# A minibinder against an Acetobacter DUF4440 protein

The target was a DUF4440 domain-containing protein from Acetobacter.

Target sequence: MTDPKSAASAEIVELHVLLQNWFCGEGTSDPQALLEHFTPDFRMVGAAGRPIGRDAFAGVLPSLYGSRPGLVMKIHDVNIQASVGNSLLVTYREEQTQGDTRTERWSGVLLVPDSTGEKLLWNYLQETFLP

Starting binder: RKKYKKLSEKEIDEFAEDMVDVIEEIAKEFGIDDGDESDEEIEEKMMKHFIAAQNYLKSQYYEVDFEEFRKFFTKHFKKRIEELQ

The predicted pose of the binder on its target:
Amino acid sequence: MTDPKSAASAEIVELHVLLQNWFCGEGTSDPQALLEHFTPDFRMVGAAGRPIGRDAFAGVLPSLYGSRPGLVMKIHDVNIQASVGNSLLVTYREEQTQGDTRTERWSGVLLVPDSTGEKLLWNYLQETFLP
Amino acid sequence: RKKYKKLSEKEIDEFAEDMVDVIEEIAKEFGIDDGDESDEEIEEKMMKHFIAAQNYLKSQYYEVDFEEFRKFFTKHFKKRIEELQ
Repeated sequence: MTDPKSAASAEIVELHVLLQNWFCGEGTSDPQALLEHFTPDFRMVGAAGRPIGRDAFAGVLPSLYGSRPGLVMKIHDVNIQASVGNSLLVTYREEQTQGDTRTERWSGVLLVPDSTGEKLLWNYLQETFLP
Repeated sequence: RKKYKKLSEKEIDEFAEDMVDVIEEIAKEFGIDDGDESDEEIEEKMMKHFIAAQNYLKSQYYEVDFEEFRKFFTKHFKKRIEELQ
């Protein structure tokens, strides 16, 4: 039995490996490989404060492939803040570097089980830049 | 994976605004708008996103008025540029 923190950490890390590879132009160029991690009604508010829906994100995703060579994404401090049924409210800190640029953000995500119960899907995400 | 659906004028306007919002968020997340990039370079990247968005709409919806999409996308993009100045 995989405990909730291990399952959430694994999913969060997995998606960020896919995103890092996408931005670096490495690995799959099929947007579905990323999009299958999200519920159909996924929404987020990004670190710069803009609301983003799933369809709008999907629409720009192909133009982002290879757009940030050298991007490194690192995940730290994954913590379960609450559980409701099999859904998890999780926070984590994300460090991004590319060349001389470095950012850090705290993120809160609602991860929900897929129809099989075997996979966690991203339903809602809020990100906040650290100063 | 295509879905048959006609988008109304209101839905096209809303999607165009959402796309501009995504583009702006991504640019801010990477810090590229405040660095060495000119407005012209930023606009070039945004047009790349517009073309990808148009292709996405073609792949997902049977009937979209792409002249209206371009009109609304231009309106929302221009408004965002004015807000940055």

All structures and binding outcomes here were predicted from modelled interfaces, and none was measured.

## The target's Gly59 helix and Arg105 strand

Round 1 introduced Ile23→Met + Ala53→His into the binder. Ile23, in its first helix, grazed the target's Val60, while Ala53, in its second, formed a backbone hydrogen bond with the target's Gly59. The predicted effect on binding, judged against the starting design, was a reduction. No reliable complex emerged. Where two backbones approach so closely, a histidine ring may have lacked room.

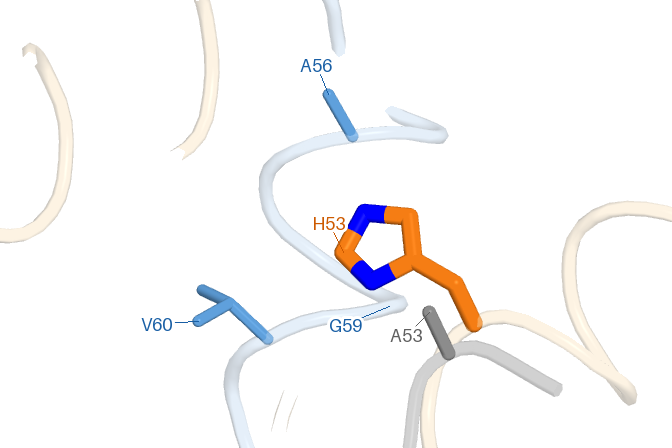
Ala53→His beside the target's Ala56, Gly59 and Val60, with the old side chain gray, the new one orange and target residues blue. The close-ups each come from a single predicted structure, whose polar contacts are dashed; the text follows the consensus of the predictions, so the two can differ.

Round 2 tried Glu29→Asp + His49→Gln. Glu29 formed a salt bridge with the target's Arg105 and lay against its Phe129, near the like-charged Glu127; His49 hydrogen-bonded to the target's Ser63. The computed call was better, and this variant became the incumbent. Asp29 kept the same partners and Gln49 merely brushed Ser63, so the contacts did not explain the gain.

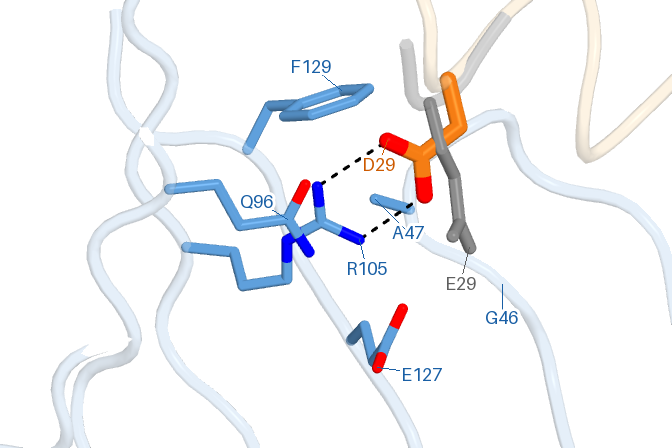
Glu29→Asp near the target's Arg105, Glu127 and Phe129.

Round 3 combined Met19→Tyr + Glu24→Leu + Tyr56→Lys + Tyr62→Glu. Met19 rested on the target's Ala56, Gly59 and Val60, Glu24 paired with its Arg50, and both tyrosines hydrogen-bonded to its Asp55. According to the structural model, these mutations greatly decreased binding. The variant could not be placed with confidence. Replacing a donor to Asp55 with another acid, at position 62, was one plausible cost among several.

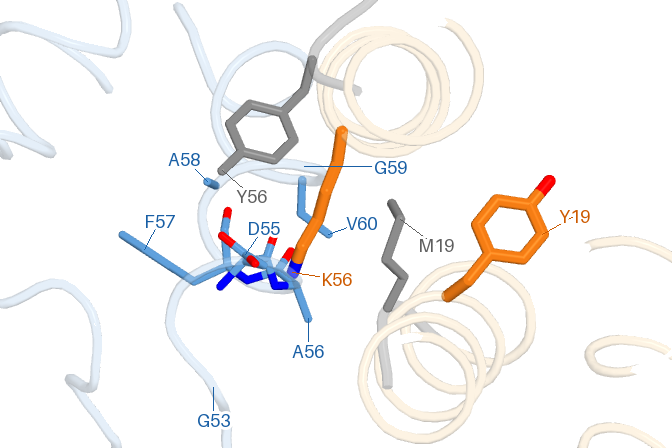
Tyr56→Lys and Met19→Tyr, overlaid on the earlier pose, by the target's Asp55, Ala56, Gly59 and Val60.

Round 4 made Asp29→Leu + Tyr56→Met. Asp29 held the salt bridge to the target's Arg105, and Tyr56 covered its Ala58 and Gly59 while bonding to Asp55. Adding this pair was expected to make binding much weaker. The binder's position became uncertain, perhaps because leucine cannot pair with a charge and methionine lacks tyrosine's ring and hydroxyl.

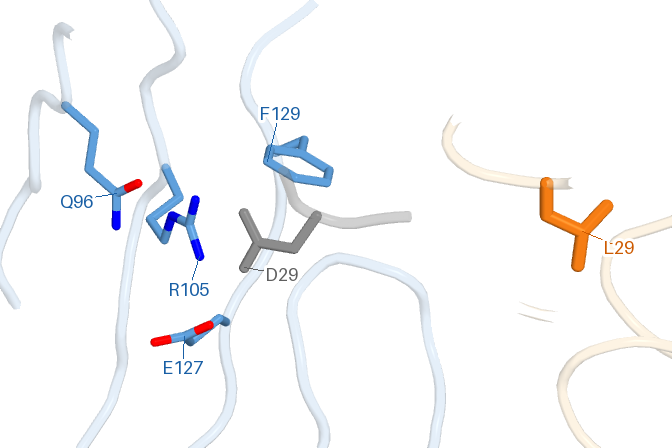
Asp29→Leu, overlaid on the earlier pose, near the target's Arg105, Glu127 and Phe129.

Round 5 brought Asp21→Asn + Ala52→Ser. Asp21 lightly touched the target's Arg50, and Ala52 skimmed its Gly59, Pro62 and Ser63. The predicted effect, judged against the incumbent, was a large improvement, and both mutations were carried forward. Asn21 made faint contact with Arg50 and Pro51, while Ser52 hydrogen-bonded to the Gly59 backbone. Serine probably suited this close approach by adding a donor with little bulk, though its share was not isolated.

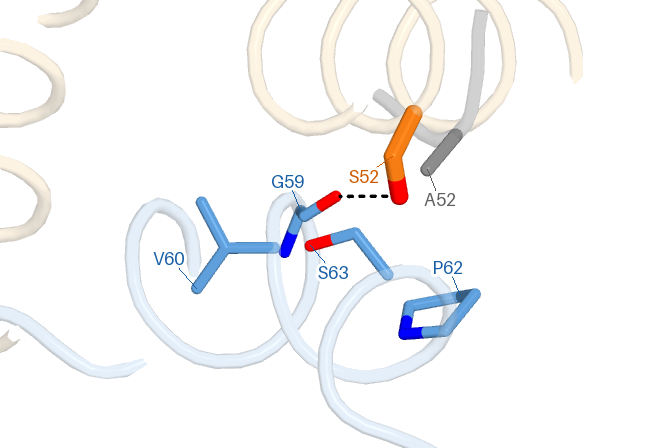
Ala52→Ser beside the target's Gly59, Pro62 and Ser63.

## The target's Ala47 loop and its surroundings

Round 6 tested Arg1→Met + Glu25→Lys. Arg1 had no lasting target contact, whereas Glu25 hydrogen-bonded to the target's backbone from Ala47 through Arg50. The modelled verdict was far worse. Met1 stayed off the interface; Lys25 gained a salt bridge with the target's Glu127 but approached its Arg105 and lost the backbone bonds. The loop's backbone NH groups probably needed an acceptor, which lysine cannot supply.

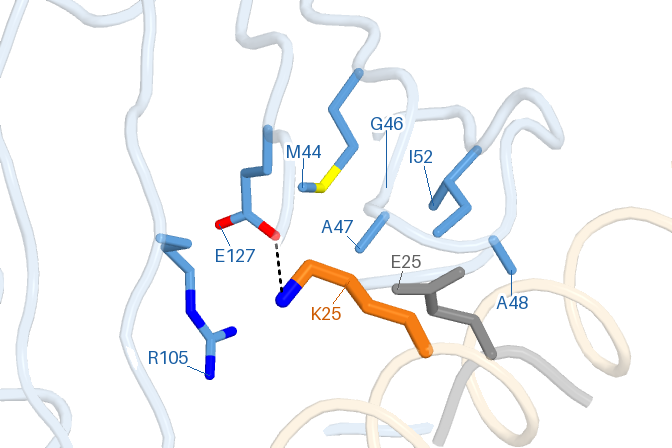
Glu25→Lys among the target's Met44, Gly46, Ile52, Arg105 and Glu127.

Round 7 made Asp18→Gly + Met19→Glu + Val22→Arg + Glu24→Val. Asp18 grazed the target's Ala56, Met19 and Val22 covered its nonpolar patch around Ala56 and Val60, and Glu24 paired with its Arg50. In the structural model, binding decreased sharply. No trustworthy arrangement was found. Burying charges at positions 19 and 22 would have cost them their hydration, and glycine may have loosened the helix.

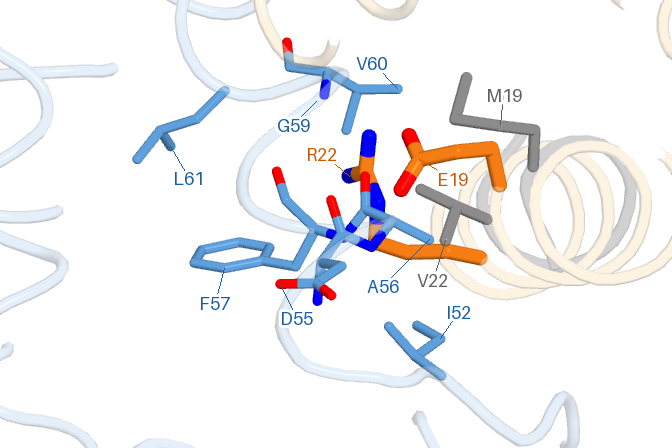
Val22→Arg and Met19→Glu, overlaid on the earlier pose, facing the target's Ile52, Ala56 and Val60.

Round 8 applied Lys48→Glu + Tyr61→Lys. Lys48, in the second helix, brushed the target's Ser63, and Tyr61, in a loop, just reached its Asp55. The pair was expected to make binding weaker. Neither new residue kept a steady contact, although the binder's Tyr62 bonded to Asp55 and its Asn21 settled against Arg50. These small shifts did not clearly account for the decline.

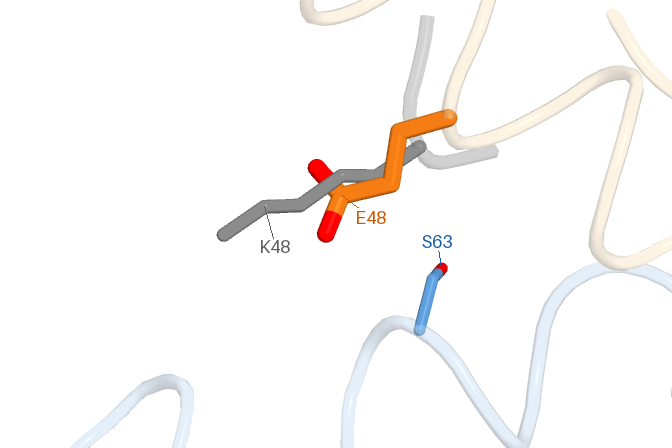
Lys48→Glu beside the target's Ser63.

Round 9 paired Glu25→Asp + Phe30→Tyr. Glu25 bonded to the target's loop backbone, and Phe30 lay against its Phe23 and Arg68. The computed effect, relative to the incumbent, was a large reduction. Asp25 bonded only to Ala47 and Ala48 and sat near the like-charged Glu127, while Tyr30 kept Arg68 but lost Phe23. A shorter acid may have fitted the loop poorly, though the added hydroxyl could also have contributed.

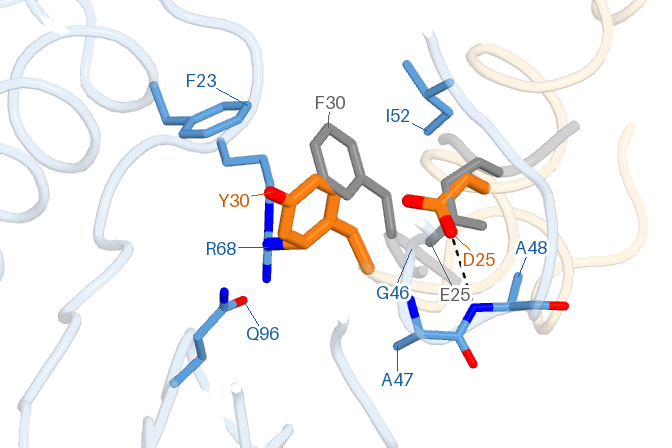
Glu25→Asp and Phe30→Tyr with the target's Phe23, Ala47, Ala48 and Arg68.

Round 10 combined Asp18→Glu + Glu24→Val + Glu25→Gln + Ala53→Gly. Asp18 skimmed the target's Ala56, Glu24 paired with its Arg50, Glu25 gripped its loop, and Ala53 met its Gly59 backbone to backbone. The predicted call was far better, giving a new incumbent.

The binder shifted. Glu18 formed a salt bridge with the target's Arg43, lay against its Ile52 and hydrogen-bonded to the backbone of its Gly53. Gln25 retained bonds to Ala47 and Ala48, the binder's Gly53 kept the Gly59 bond, and Val24 had no steady contact. Longer reach at 18 and a neutral acceptor at 25 plausibly helped, but no mutation could be credited alone.

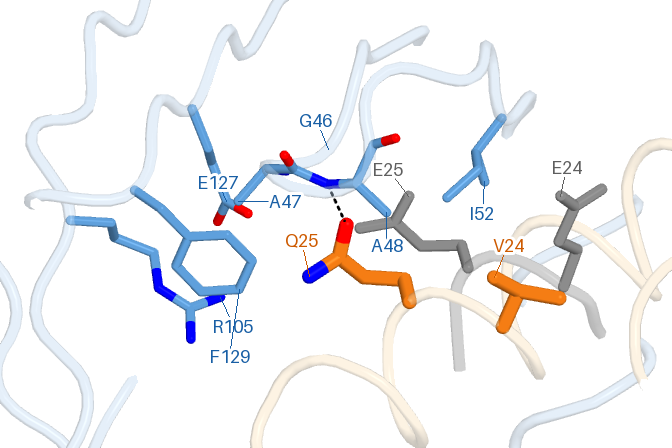
Glu25→Gln and Glu24→Val near the target's Gly46, Ala47, Ala48 and Glu127.

## The target's arginines

Round 11 tried Lys3→Asn + Asp29→Glu. Lys3 lay off the interface, and Asp29 paired with the target's Arg105. According to the model, binding fell steeply, with no dependable placement. Glutamate had made that salt bridge in the starting design, so its extra length may have become awkward in the shifted pose; an indirect effect of Asn3 was not excluded.

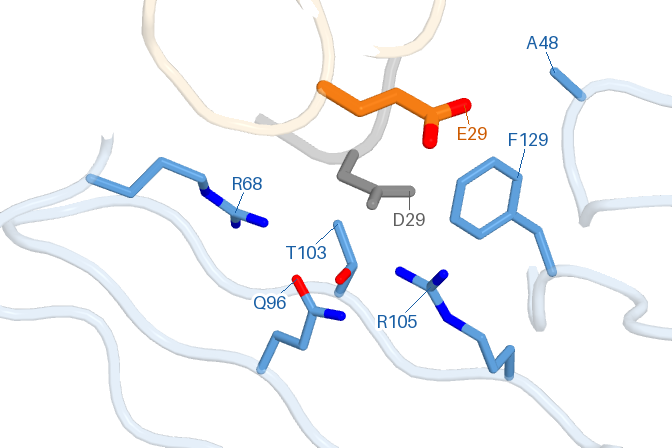
Asp29→Glu, overlaid on the earlier pose, near the target's Arg68, Arg105 and Phe129.

Round 12 made Asp29→Glu + Phe30→Lys. Beside Asp29's salt bridge, Phe30 nestled against the target's Arg68, Leu71 and Gln98. These mutations were expected to make binding far weaker. The complex was again unresolved. Glu29 remained a suspect, and Lys30 would have traded an aromatic surface for a positive charge near Arg68.

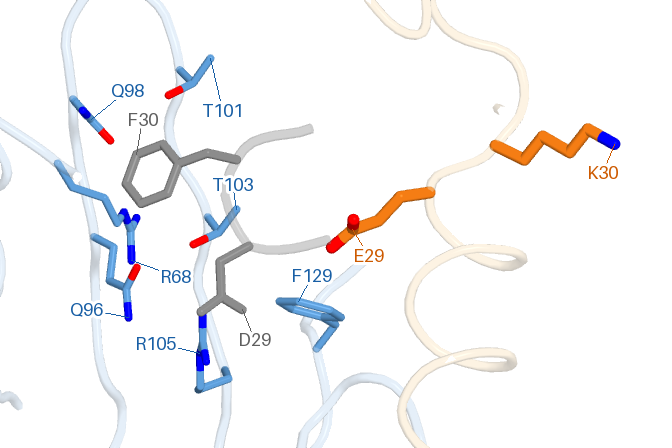
Phe30→Lys and Asp29→Glu, overlaid on the earlier pose, near the target's Arg68, Gln98 and Arg105.

Round 13 introduced Asn21→Ser + Arg80→Glu. Asn21 now hydrogen-bonded to the backbone of the target's Pro51, and Arg80, in the third helix, touched its like-charged Arg50. The predicted effect against the incumbent was a large reduction. No credible pose was obtained, although the charge reversal looked favorable on paper. Serine may have been too short to reach Pro51.

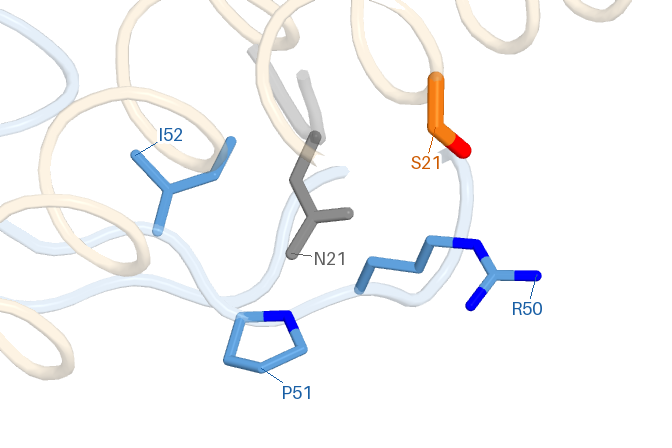
Asn21→Ser, overlaid on the earlier pose, beside the target's Arg50, Pro51 and Ile52.

## The target's exposed backbone

Round 14 tested Glu18→Val + Gln25→Asn. Glu18 engaged the target's Arg43 and Gly53, and Gln25 its Ala47 and Ala48. The computed call was far worse, and the binder's placement was unreliable. Valine could make neither of glutamate's polar interactions, and asparagine may have lacked glutamine's reach.

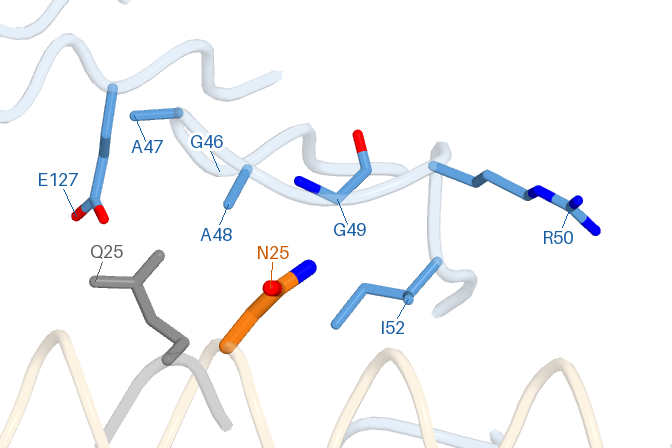
Gln25→Asn beside the target's Gly46, Ala47 and Ala48.

Round 15 applied Ser52→Trp + Tyr62→His. Ser52 hydrogen-bonded to the target's Gly59 backbone, and Tyr62 to its Asp55. The structural model indicated greatly decreased binding and gave no convincing complex. Tryptophan probably overfilled a space that had accommodated alanine and serine, and histidine may have fallen short of Asp55.

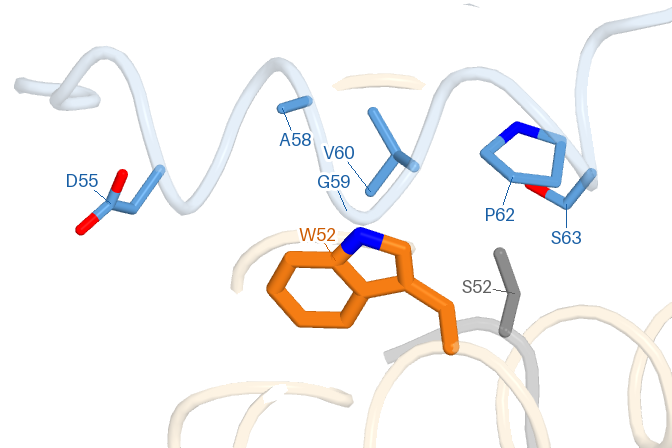
Ser52→Trp beside the target's Gly59, Pro62 and Ser63.

Round 16 made Gln25→His + Tyr56→Trp. Gln25 bonded to the target's loop, while Tyr56 covered its Ala58 and Gly59 and bonded to Asp55. The pair was expected to make binding weaker. Trp56 kept tyrosine's contacts and added the target's Leu35, but His25 touched only Gly46, and the binder's Gly53 lost its bond to Gly59. The missing backbone bonds probably outweighed the added surface.

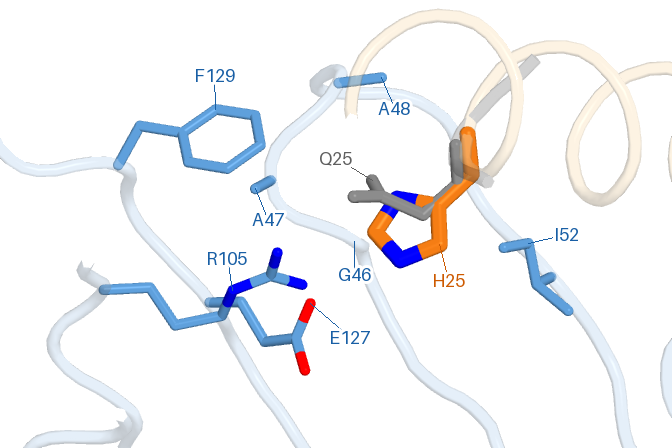
Gln25→His near the target's Gly46, Ala47 and Ala48.

## The interface as a whole

The best design came from round 10 and retained the mutations of rounds 2 and 5. It had a confidently modelled interface and was predicted to bind far better than the start.

Final binder: RKKYKKLSEKEIDEFAEEMVNVIVQIAKDFGIDDGDESDEEIEEKMMKQFISGQNYLKSQYYEVDFEEFRKFFTKHFKKRIEELQ

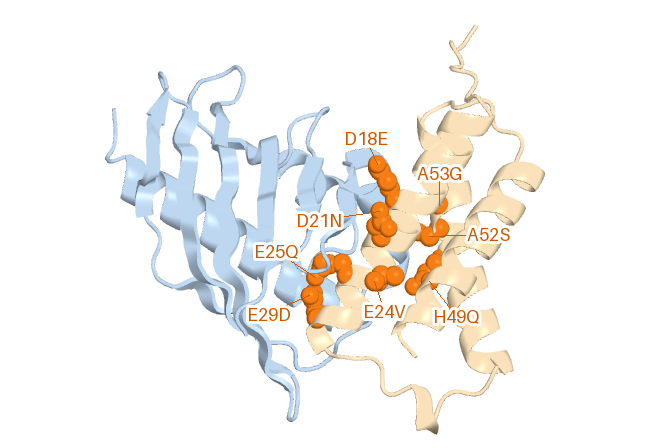
The final complex, with the target pale blue, the binder pale orange and side chains that differ from the start shown as orange spheres.

Because mutations always came in groups, single-position preferences remained inferences. The predictions favored a nonpolar face on the binder's first helix: Met19, Val22, Ile23 and Ile26 over the target's Ile52, Ala56, Val60 and Leu64, with Phe30 against its Arg68 and Leu71. Around that face, they favored polar groups of the proper length: Glu18 for the target's Arg43, the short Asp29 for its Arg105, Asn21 for its Pro51 backbone, and Gln25, or earlier Glu25, for its Ala47 loop.

In the second helix, the predictions favored small residues, Ser52 and Gly53, against the target's Gly59, with Tyr56 and the loop's Tyr62 donating hydrogen bonds to its Asp55. They disfavored designs with bulk at binder positions 52 or 53, charges at 19, 22 or 30, or a shortened, basic or aromatic side chain at 25. A new salt bridge or extra surface did not appear to repay the loss of hydrogen bonds to the target's backbone.